The target was spinach oxygen-evolving enhancer protein 3, a chloroplast protein associated with photosystem II. Its binding site comprised an extended N-terminal strand, the long loops that follow it, and one face of the helical body.

Target sequence: EARPIVVGPPPPLSGGLPGTENSDQARDGTLPYTKDRFYLQPLPPTEAAQRAKVSASEILNVKQFIDRKAWPSLQNDLRLRASYLRYDLKTVISAKPKDEKKSLQELTSKLFSSIDNLDHAAKIKSPTEAEKYYGQTVSNINEVLAKLG

The starting design was a 91-residue minibinder: GEPSPFLLFLMWFERQILEYAEWLEKQAGDEDPDYDDFEFVDEEGNVLSEEDLEKILDKAEERAKAAGEAEEAEEQAERIRFNLYRFGFLQ

This is the structural model for those sequences.
């Protein structure tokens, strides 16, 4: 049974109580993000680039899910790997000289657009679109990897 | 010192995402969970868009930075976005 998550506004800078009951609940609870399954370890730029290369390689392996028409597995694995890749590329980009940031940002945006289209192809269970956007994703991965140091 | 209310809001927000994801995984059992069931609403029940959530996160992050917690707020906001992307809410 799905239930919505209620989000209040952030608390004001000064004065008054927090803007929502949700802020008080956060102070009382155990922080679940420390569990092994959802932990994201920040890495310095060199190590982030290395993990980005691993994540990109693993995205290439989602071809097996397309071939088997294993659409939920495709979406879950793709989203996990893409989320690591997006996080690490942000770290790498922040460490790049100014003249290199814009081109990598544009390539990264193009890559994640193709990943979003591949995810959508899996949602509608279309092998034809999945093959098309997988090919675009591979091409975009190669361009991004060529820019990593 | 204790975290500011703004940082606590960000920590609370991540907790909600992770607890809901765990709940979805328990409902799926041995099957792949359907993370597309994520839905965020305001206190009046109106559905929040990706843009609405990004504005809420940006504002909380800015406020935590103003309270002297810039590094912690940036890390917390990035973990939230990581999970929103991982579970398919952000595109």
């Amino acid at each position: 049974e799905a239930r919505p998550i209620v989000v209040g506004p952030p608390p004001p800078l000064s004065g008054g109580l927090p803007g929502t009951e949700n802020s008080d609940q956060a102070r009382d609870g155990t922080l679940p993000y420390t569990k092994d399954r959802f932990y994201l370890q920040p890495l310095p730029p060199t190590e982030a680039a290395q993990r980005a290369k691993v994540s990109a390689s693993e995205i290439l392996n989602v071809k097996q899910f397309i071939d088997r028409k294993a659409w939920p597995s495709l979406q879950n694995d793709l989203r996990l790997r893409a989320s690591y890749l997006r996080y690490d590329l942000k770290t790498v980009i922040s460490a790049k000289p100014k003249d290199e940031k814009k081109s990598l940002q544009e390539l990264t945006s193009k890559l994640f657009s193709s990943i979003d289209n591949l995810d959508h192809a899996a949602k509608i269970k279309s092998p034809t679109e999945a093959e098309k956007y997988y090919g675009q994703t591979v091409s975009n991965i190669n361009e991004v990897l060529a820019k990593l140091g | 010192g204790e975290p500011s209310p703004f940082l606590l809001f960000l920590m609370w927000f991540e907790r909600q995402i992770l607890e809901y994801a765990e709940w979805l995984e328990k409902q799926a059992g041995d099957e792949d969970p359907d993370y597309d069931d994520f839905e965020f609403v305001d206190e009046e029940g109106n559905v929040l868009s990706e843009e609405d959530l990004e504005k809420i996160l940006d504002k909380a992050e800015e406020r935590a930075k103003a309270a002297g917690e810039a590094e912690e707020a940036e890390e917390q906001a990035e973990r939230i976005r990581f999970n929103l992307y991982r579970f398919g809410f952000l595109q």

All structures were computed models, and all binding outcomes were predictions drawn from them rather than measurements.

## Variant 1: positions 43 and 78

Threonine in place of Glu43 and valine in place of Glu78 were together predicted to be neutral. Thr43 only grazed target Gly8 and Pro9, where glutamate had rested. Val78 still touched target Tyr87 but could not keep the salt bridge to target Lys90, suggesting that this charge pair was dispensable. The starting design was retained.

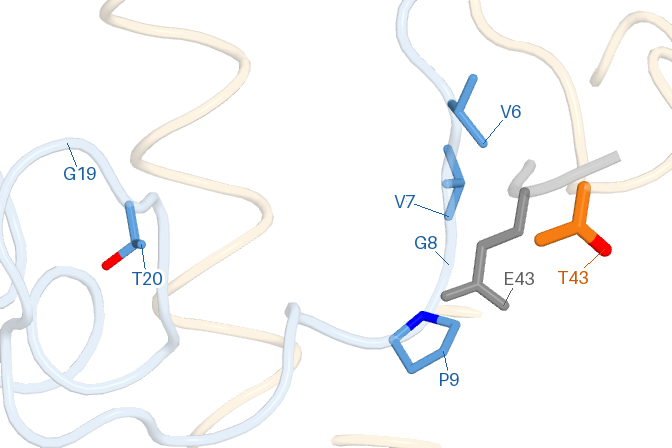
Threonine (orange) in place of Glu43 (gray), with target Val6 to Pro9 (blue). The close-ups each come from a single predicted structure, whose polar contacts are dashed; some don't hold up in repeat predictions, and the text doesn't count them.

## Variant 2: position 82

Histidine in place of Phe82 ranked worse and was discarded. Like phenylalanine, it lay against target Leu40, Ser83 and Tyr84 and hydrogen-bonded to Ser83. Contacts with target Ser73 and Asn76 disappeared elsewhere, but the local contacts did not explain the decline.

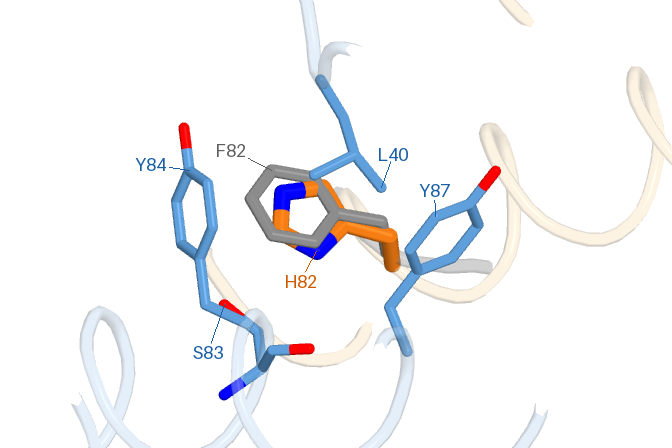
Histidine in place of Phe82, with target Leu40, Ser83, Tyr84 and Tyr87.

## Variant 3: positions 39 and 41

Isoleucine in place of Glu39, with tryptophan in place of Val41, was disfavored by the calculation. These strand positions kept their backbone hydrogen bonds to target Ile5 and Val7 and their packing against target Pro4 and Val6. The added hydrophobic bulk found no new partners and may have been poorly accommodated. Neither edit was kept.

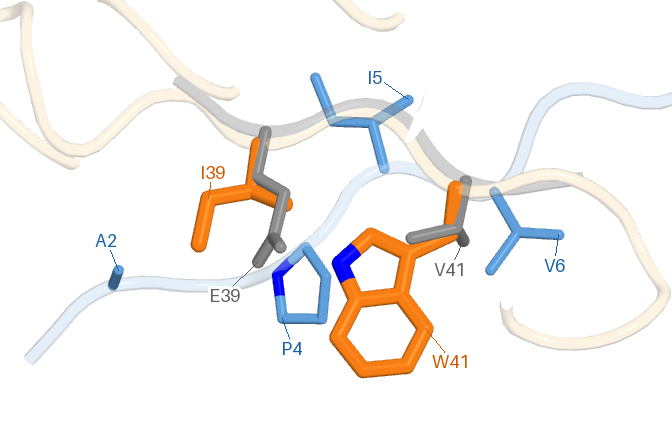
Tryptophan in place of Val41 and isoleucine in place of Glu39, with target Pro4, Ile5 and Val6.

## Variant 4: positions 8 and 83

With tyrosine in place of Leu8 and isoleucine in place of Asn83, the ranking hardly moved. On the first helix, leucine had touched target Arg27, whereas tyrosine spread across the target loop and hydrogen-bonded to its Glu21 and the backbone of its Pro11. Ile83 lost a marginal contact with target Phe38. The extra contacts brought no net predicted gain, and the starting design stood.

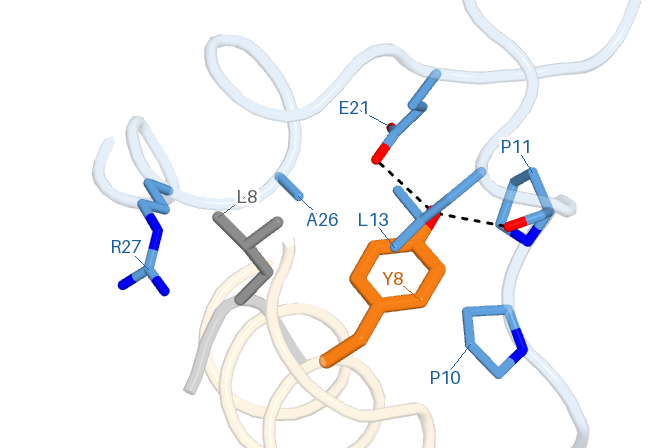
Tyrosine in place of Leu8, with target Pro11, Leu13, Glu21 and Arg27.

## Variant 5: positions 14, 15 and 79

Isoleucine in place of Glu14, leucine in place of Arg15 and valine in place of Arg79 were jointly predicted to be deleterious and were dropped. Ile14 gained contact with target Thr30, while Val79 lost a faint one with target Leu40. Leucine's side chain could not supply Arg15's hydrogen bond to the backbone of target Gln25, one possible cause of the decline.

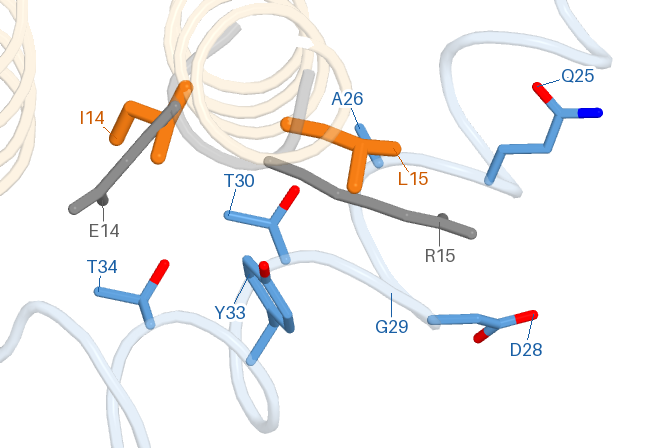
Leucine in place of Arg15 and isoleucine in place of Glu14, with target Gln25, Gly29 and Thr30.

## Variant 6: positions 32, 37 and 63

Phenylalanine in place of Asp32, arginine in place of Asp37 and isoleucine in place of Arg63 ranked far worse and were rejected. Asp32 had hydrogen-bonded to target Ser73, Asp37 had touched target Ala2, and Arg63 had brushed target Pro10. The variant could not be placed reliably on the target, so disruption of the binder's acidic loop remained only a possible explanation.

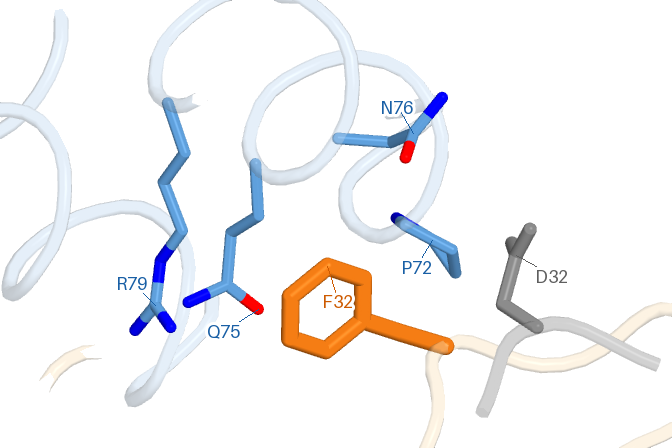
Phenylalanine in place of Asp32, with the old binder overlaid on the new pose beside target Pro72, Gln75, Asn76 and Arg79.

## Variant 7: positions 22, 40 and 56

Phenylalanine in place of Glu22, tyrosine in place of Phe40 and glutamine in place of Ile56 were disfavored by the calculation. Glu22 had scarcely reached the target, but Phe22 met its Leu31, Tyr33 and Thr34. Tyr40 stayed against target Ile5 and Val7, while polar Gln56 largely withdrew from that valine. The binder also shifted, leaving the cause uncertain, and the edits were discarded.

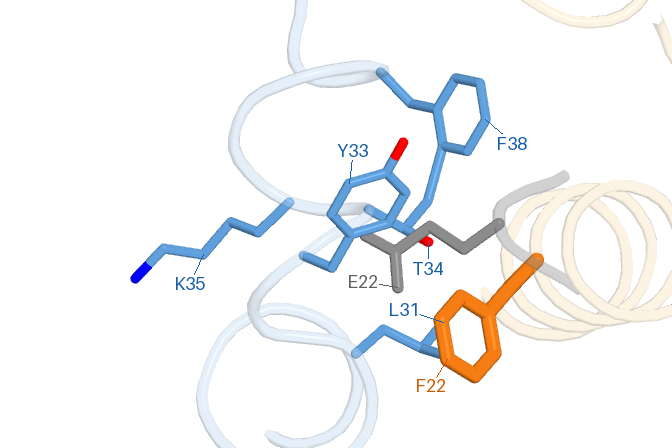
Phenylalanine in place of Glu22, with target Leu31, Tyr33, Thr34 and Phe38.

## Variant 8: positions 16 and 40

Lysine in place of Gln16, with leucine in place of Phe40, ranked slightly better. Glutamine had only skimmed target Ile5, whereas lysine formed a salt bridge with target Glu21. Leucine preserved the hydrophobic contact with target Ile5 and Val7. Either the charge pair or the smaller side chain may have helped. This became the best design so far.

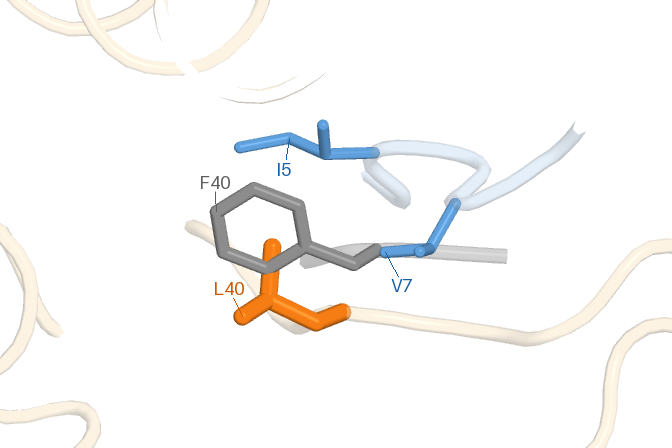
Leucine in place of Phe40, with target Ile5 and Val7.

## Variant 9: positions 8 and 15

Phenylalanine in place of Leu8 and lysine in place of Arg15 ranked level with the best design so far and were not adopted. The ring lay broadly against the target loop, including its Pro10 and Leu13, where leucine had made only glancing contact. Lys15 paired with target Glu21 and preserved the bond to the backbone of target Gln25, suggesting that either basic side chain could serve.

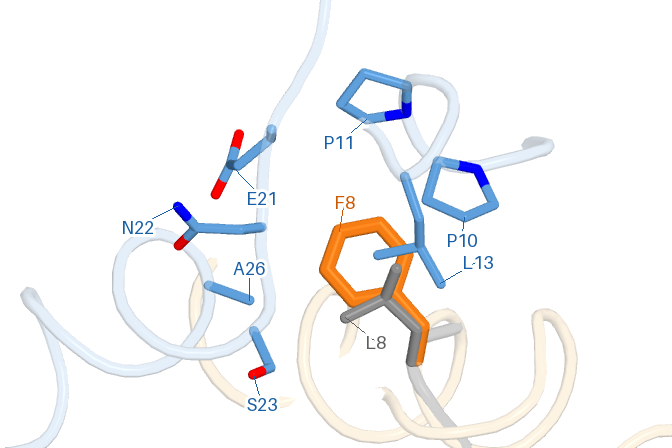
Phenylalanine in place of Leu8, with target Pro10, Leu13, Glu21 and Ala26.

## Variant 10: position 78

Aspartate in place of Glu78 was predicted to be neutral. The shorter acid still touched target Tyr87 and formed the salt bridge to target Lys90, consistent with a tolerant position. Glutamate was retained.

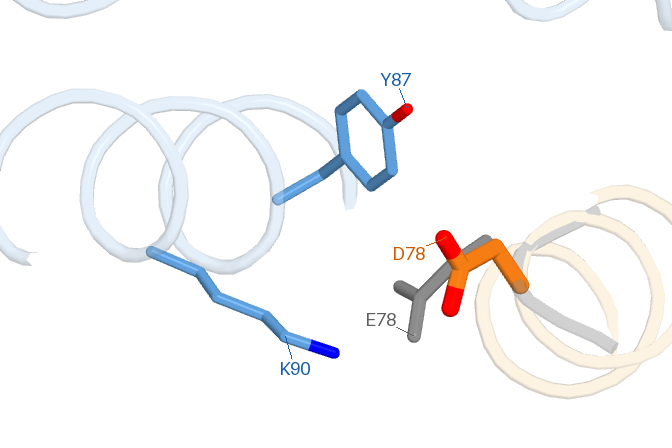
Aspartate in place of Glu78, with target Tyr87 and Lys90.

## Variant 11: position 39

Tyrosine in place of Glu39 left the ranking essentially unchanged and was not kept. Packing extended from target Ala2 to its neighbors Arg3 and Pro4, while backbone bonds to target Arg3 and Ile5 persisted. This position probably contributed mainly through its backbone.

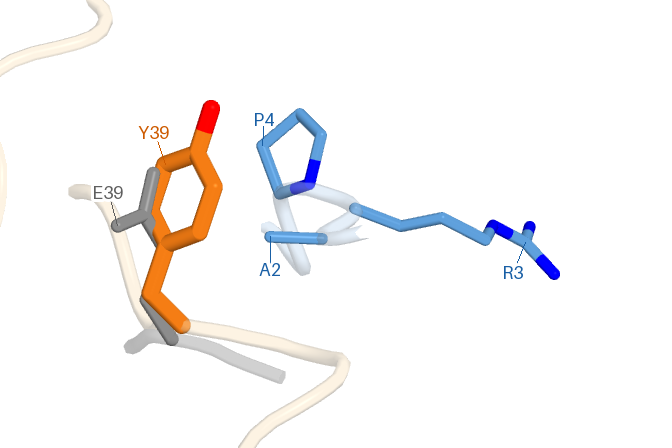
Tyrosine in place of Glu39, with target Ala2, Arg3 and Pro4.

## Variant 12: positions 82 and 85

Glutamate in place of Phe82, with arginine in place of Tyr85, was neither favored nor disfavored by the calculation. Glu82 gave up target Leu40, Ser83 and Tyr84 for target Tyr87. Arg85 kept contact with target Arg86, despite like charges there and on target Lys90. Elsewhere, binder Glu14 gained hydrogen bonds to target Thr30 and Tyr39, but the local contacts did not explain the tolerance. Neither edit was adopted.

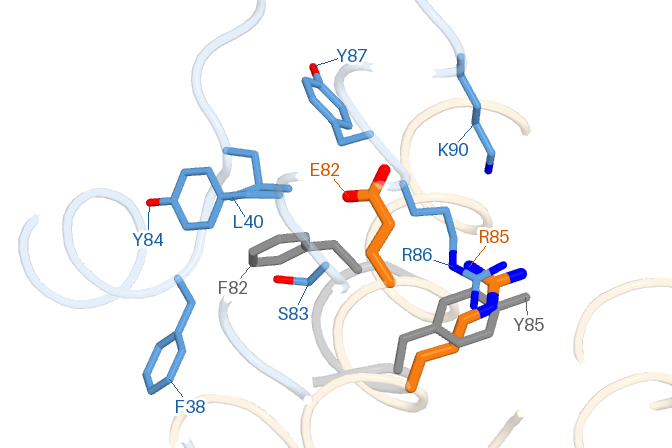
Glutamate in place of Phe82 and arginine in place of Tyr85, with target Leu40, Arg86, Tyr87 and Lys90.

## Variant 13: position 82

Histidine in place of Phe82, now in the design carrying Lys16 and Leu40, again ranked worse and was dropped. It remained against target Leu40 and Tyr84 and hydrogen-bonded to target Ser83. Polarity alone seemed an inadequate explanation, since glutamate had been tolerated here alongside binder Arg85.

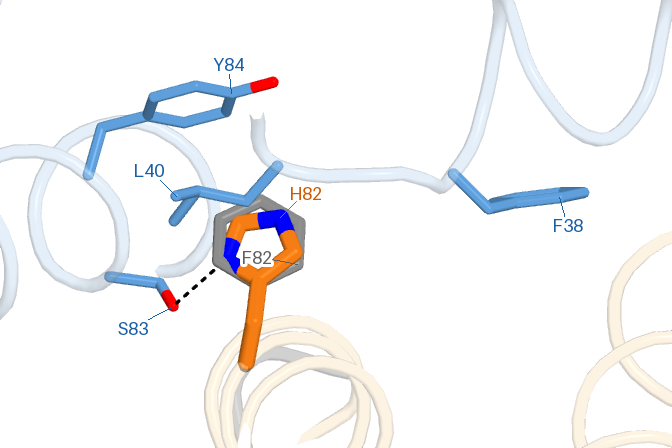
Histidine in place of Phe82, with target Phe38, Leu40, Ser83 and Tyr84.

## Variant 14: positions 11, 19 and 79

Glutamate in place of Met11, lysine in place of Glu19 and glutamine in place of Arg79 were predicted to be beneficial, and all were carried forward. Unlike arginine, Gln79 settled against target Tyr39 and Leu40 and hydrogen-bonded to the latter's backbone. Lys19 had no stable partner but removed a negative charge near target Glu21. Glu11 lost methionine's contacts with target Ala26 and Arg27. The new bond and reduced repulsion may both have contributed, although no edit was tested alone.

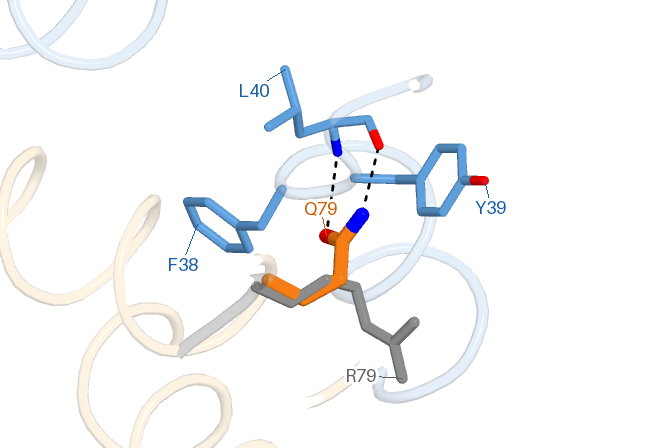
Glutamine in place of Arg79, with target Phe38, Tyr39 and Leu40.

## Variant 15: position 26

Histidine in place of Lys26 ranked about the same. Neither side chain at this first-helix position engaged the target consistently, which probably explained the indifference. Lysine stayed.

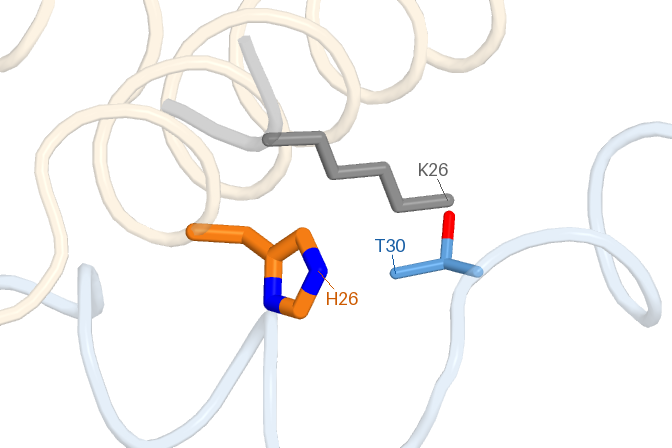
Histidine in place of Lys26, with target Thr30.

## Variant 16: position 76

Arginine in place of Gln76 was slightly favored by the calculation and was kept. Neither side chain made lasting contact with the target from the third helix. Elsewhere, binder Arg15 regained its bond to target Gln25, and binder Glu78 traded its salt bridge with target Lys90 for a hydrogen bond to target Tyr87. No direct contact explained the small gain.

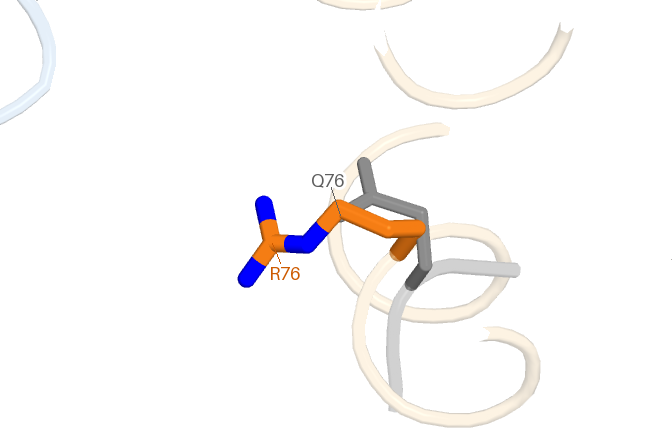
Arginine in place of Gln76, with no target residue close enough to show.

## The resulting design

Variant 16 was the best overall and ranked far better than the start. It carried the edits to Glu11, Lys16, Lys19, Leu40, Arg76 and Gln79, and its interface was predicted with confidence. In this model, Glu11 formed a salt bridge with target Arg27, and Lys16 hydrogen-bonded to the backbone of target Val6.

Final sequence: GEPSPFLLFLEWFERKILKYAEWLEKQAGDEDPDYDDFELVDEEGNVLSEEDLEKILDKAEERAKAAGEAEEAEERAEQIRFNLYRFGFLQ

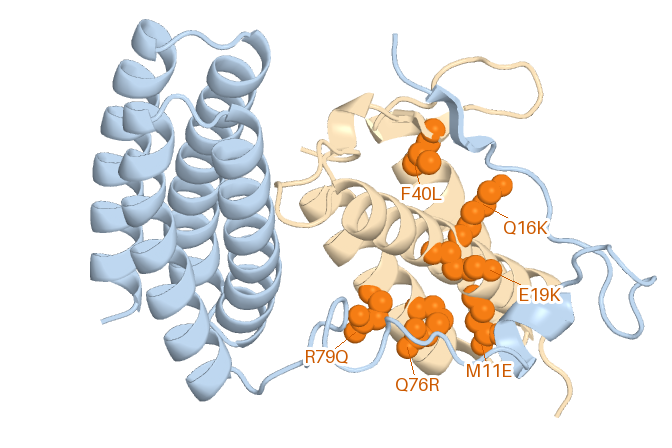
The final complex, with the target pale blue, the binder pale orange and the side chains that differ from the start as orange spheres.

The predictions favored a binder whose residues 37, 39 and 41 paired through their backbones with target Arg3, Ile5 and Val7. Hydrophobic binder residues Phe9, Phe13, Phe38 and Leu40 covered that strand, while binder Leu18, Ala21 and Phe87 gathered around target Phe38. Acidic side chains at binder positions 25, 32 and 36 met target Arg37, Ser73 and Arg79, respectively.

Among the edited binder positions, the favored combination had a basic hydrogen-bond donor at 15, lysines at 16 and 19, leucine at 40, arginine at 76, glutamine at 79 and phenylalanine at 82. Variants with aromatic rings at 8 or 39 offered no predicted advantage. Histidine at 82 was the clearest single choice to avoid. Grouped edits also cautioned, less specifically, against hydrophobic bulk at 39 and 41 together, nonpolar replacements across 14, 15 and 79, the combined changes at 22, 40 and 56, and especially the loss of Asp32 and Asp37 along with Arg63.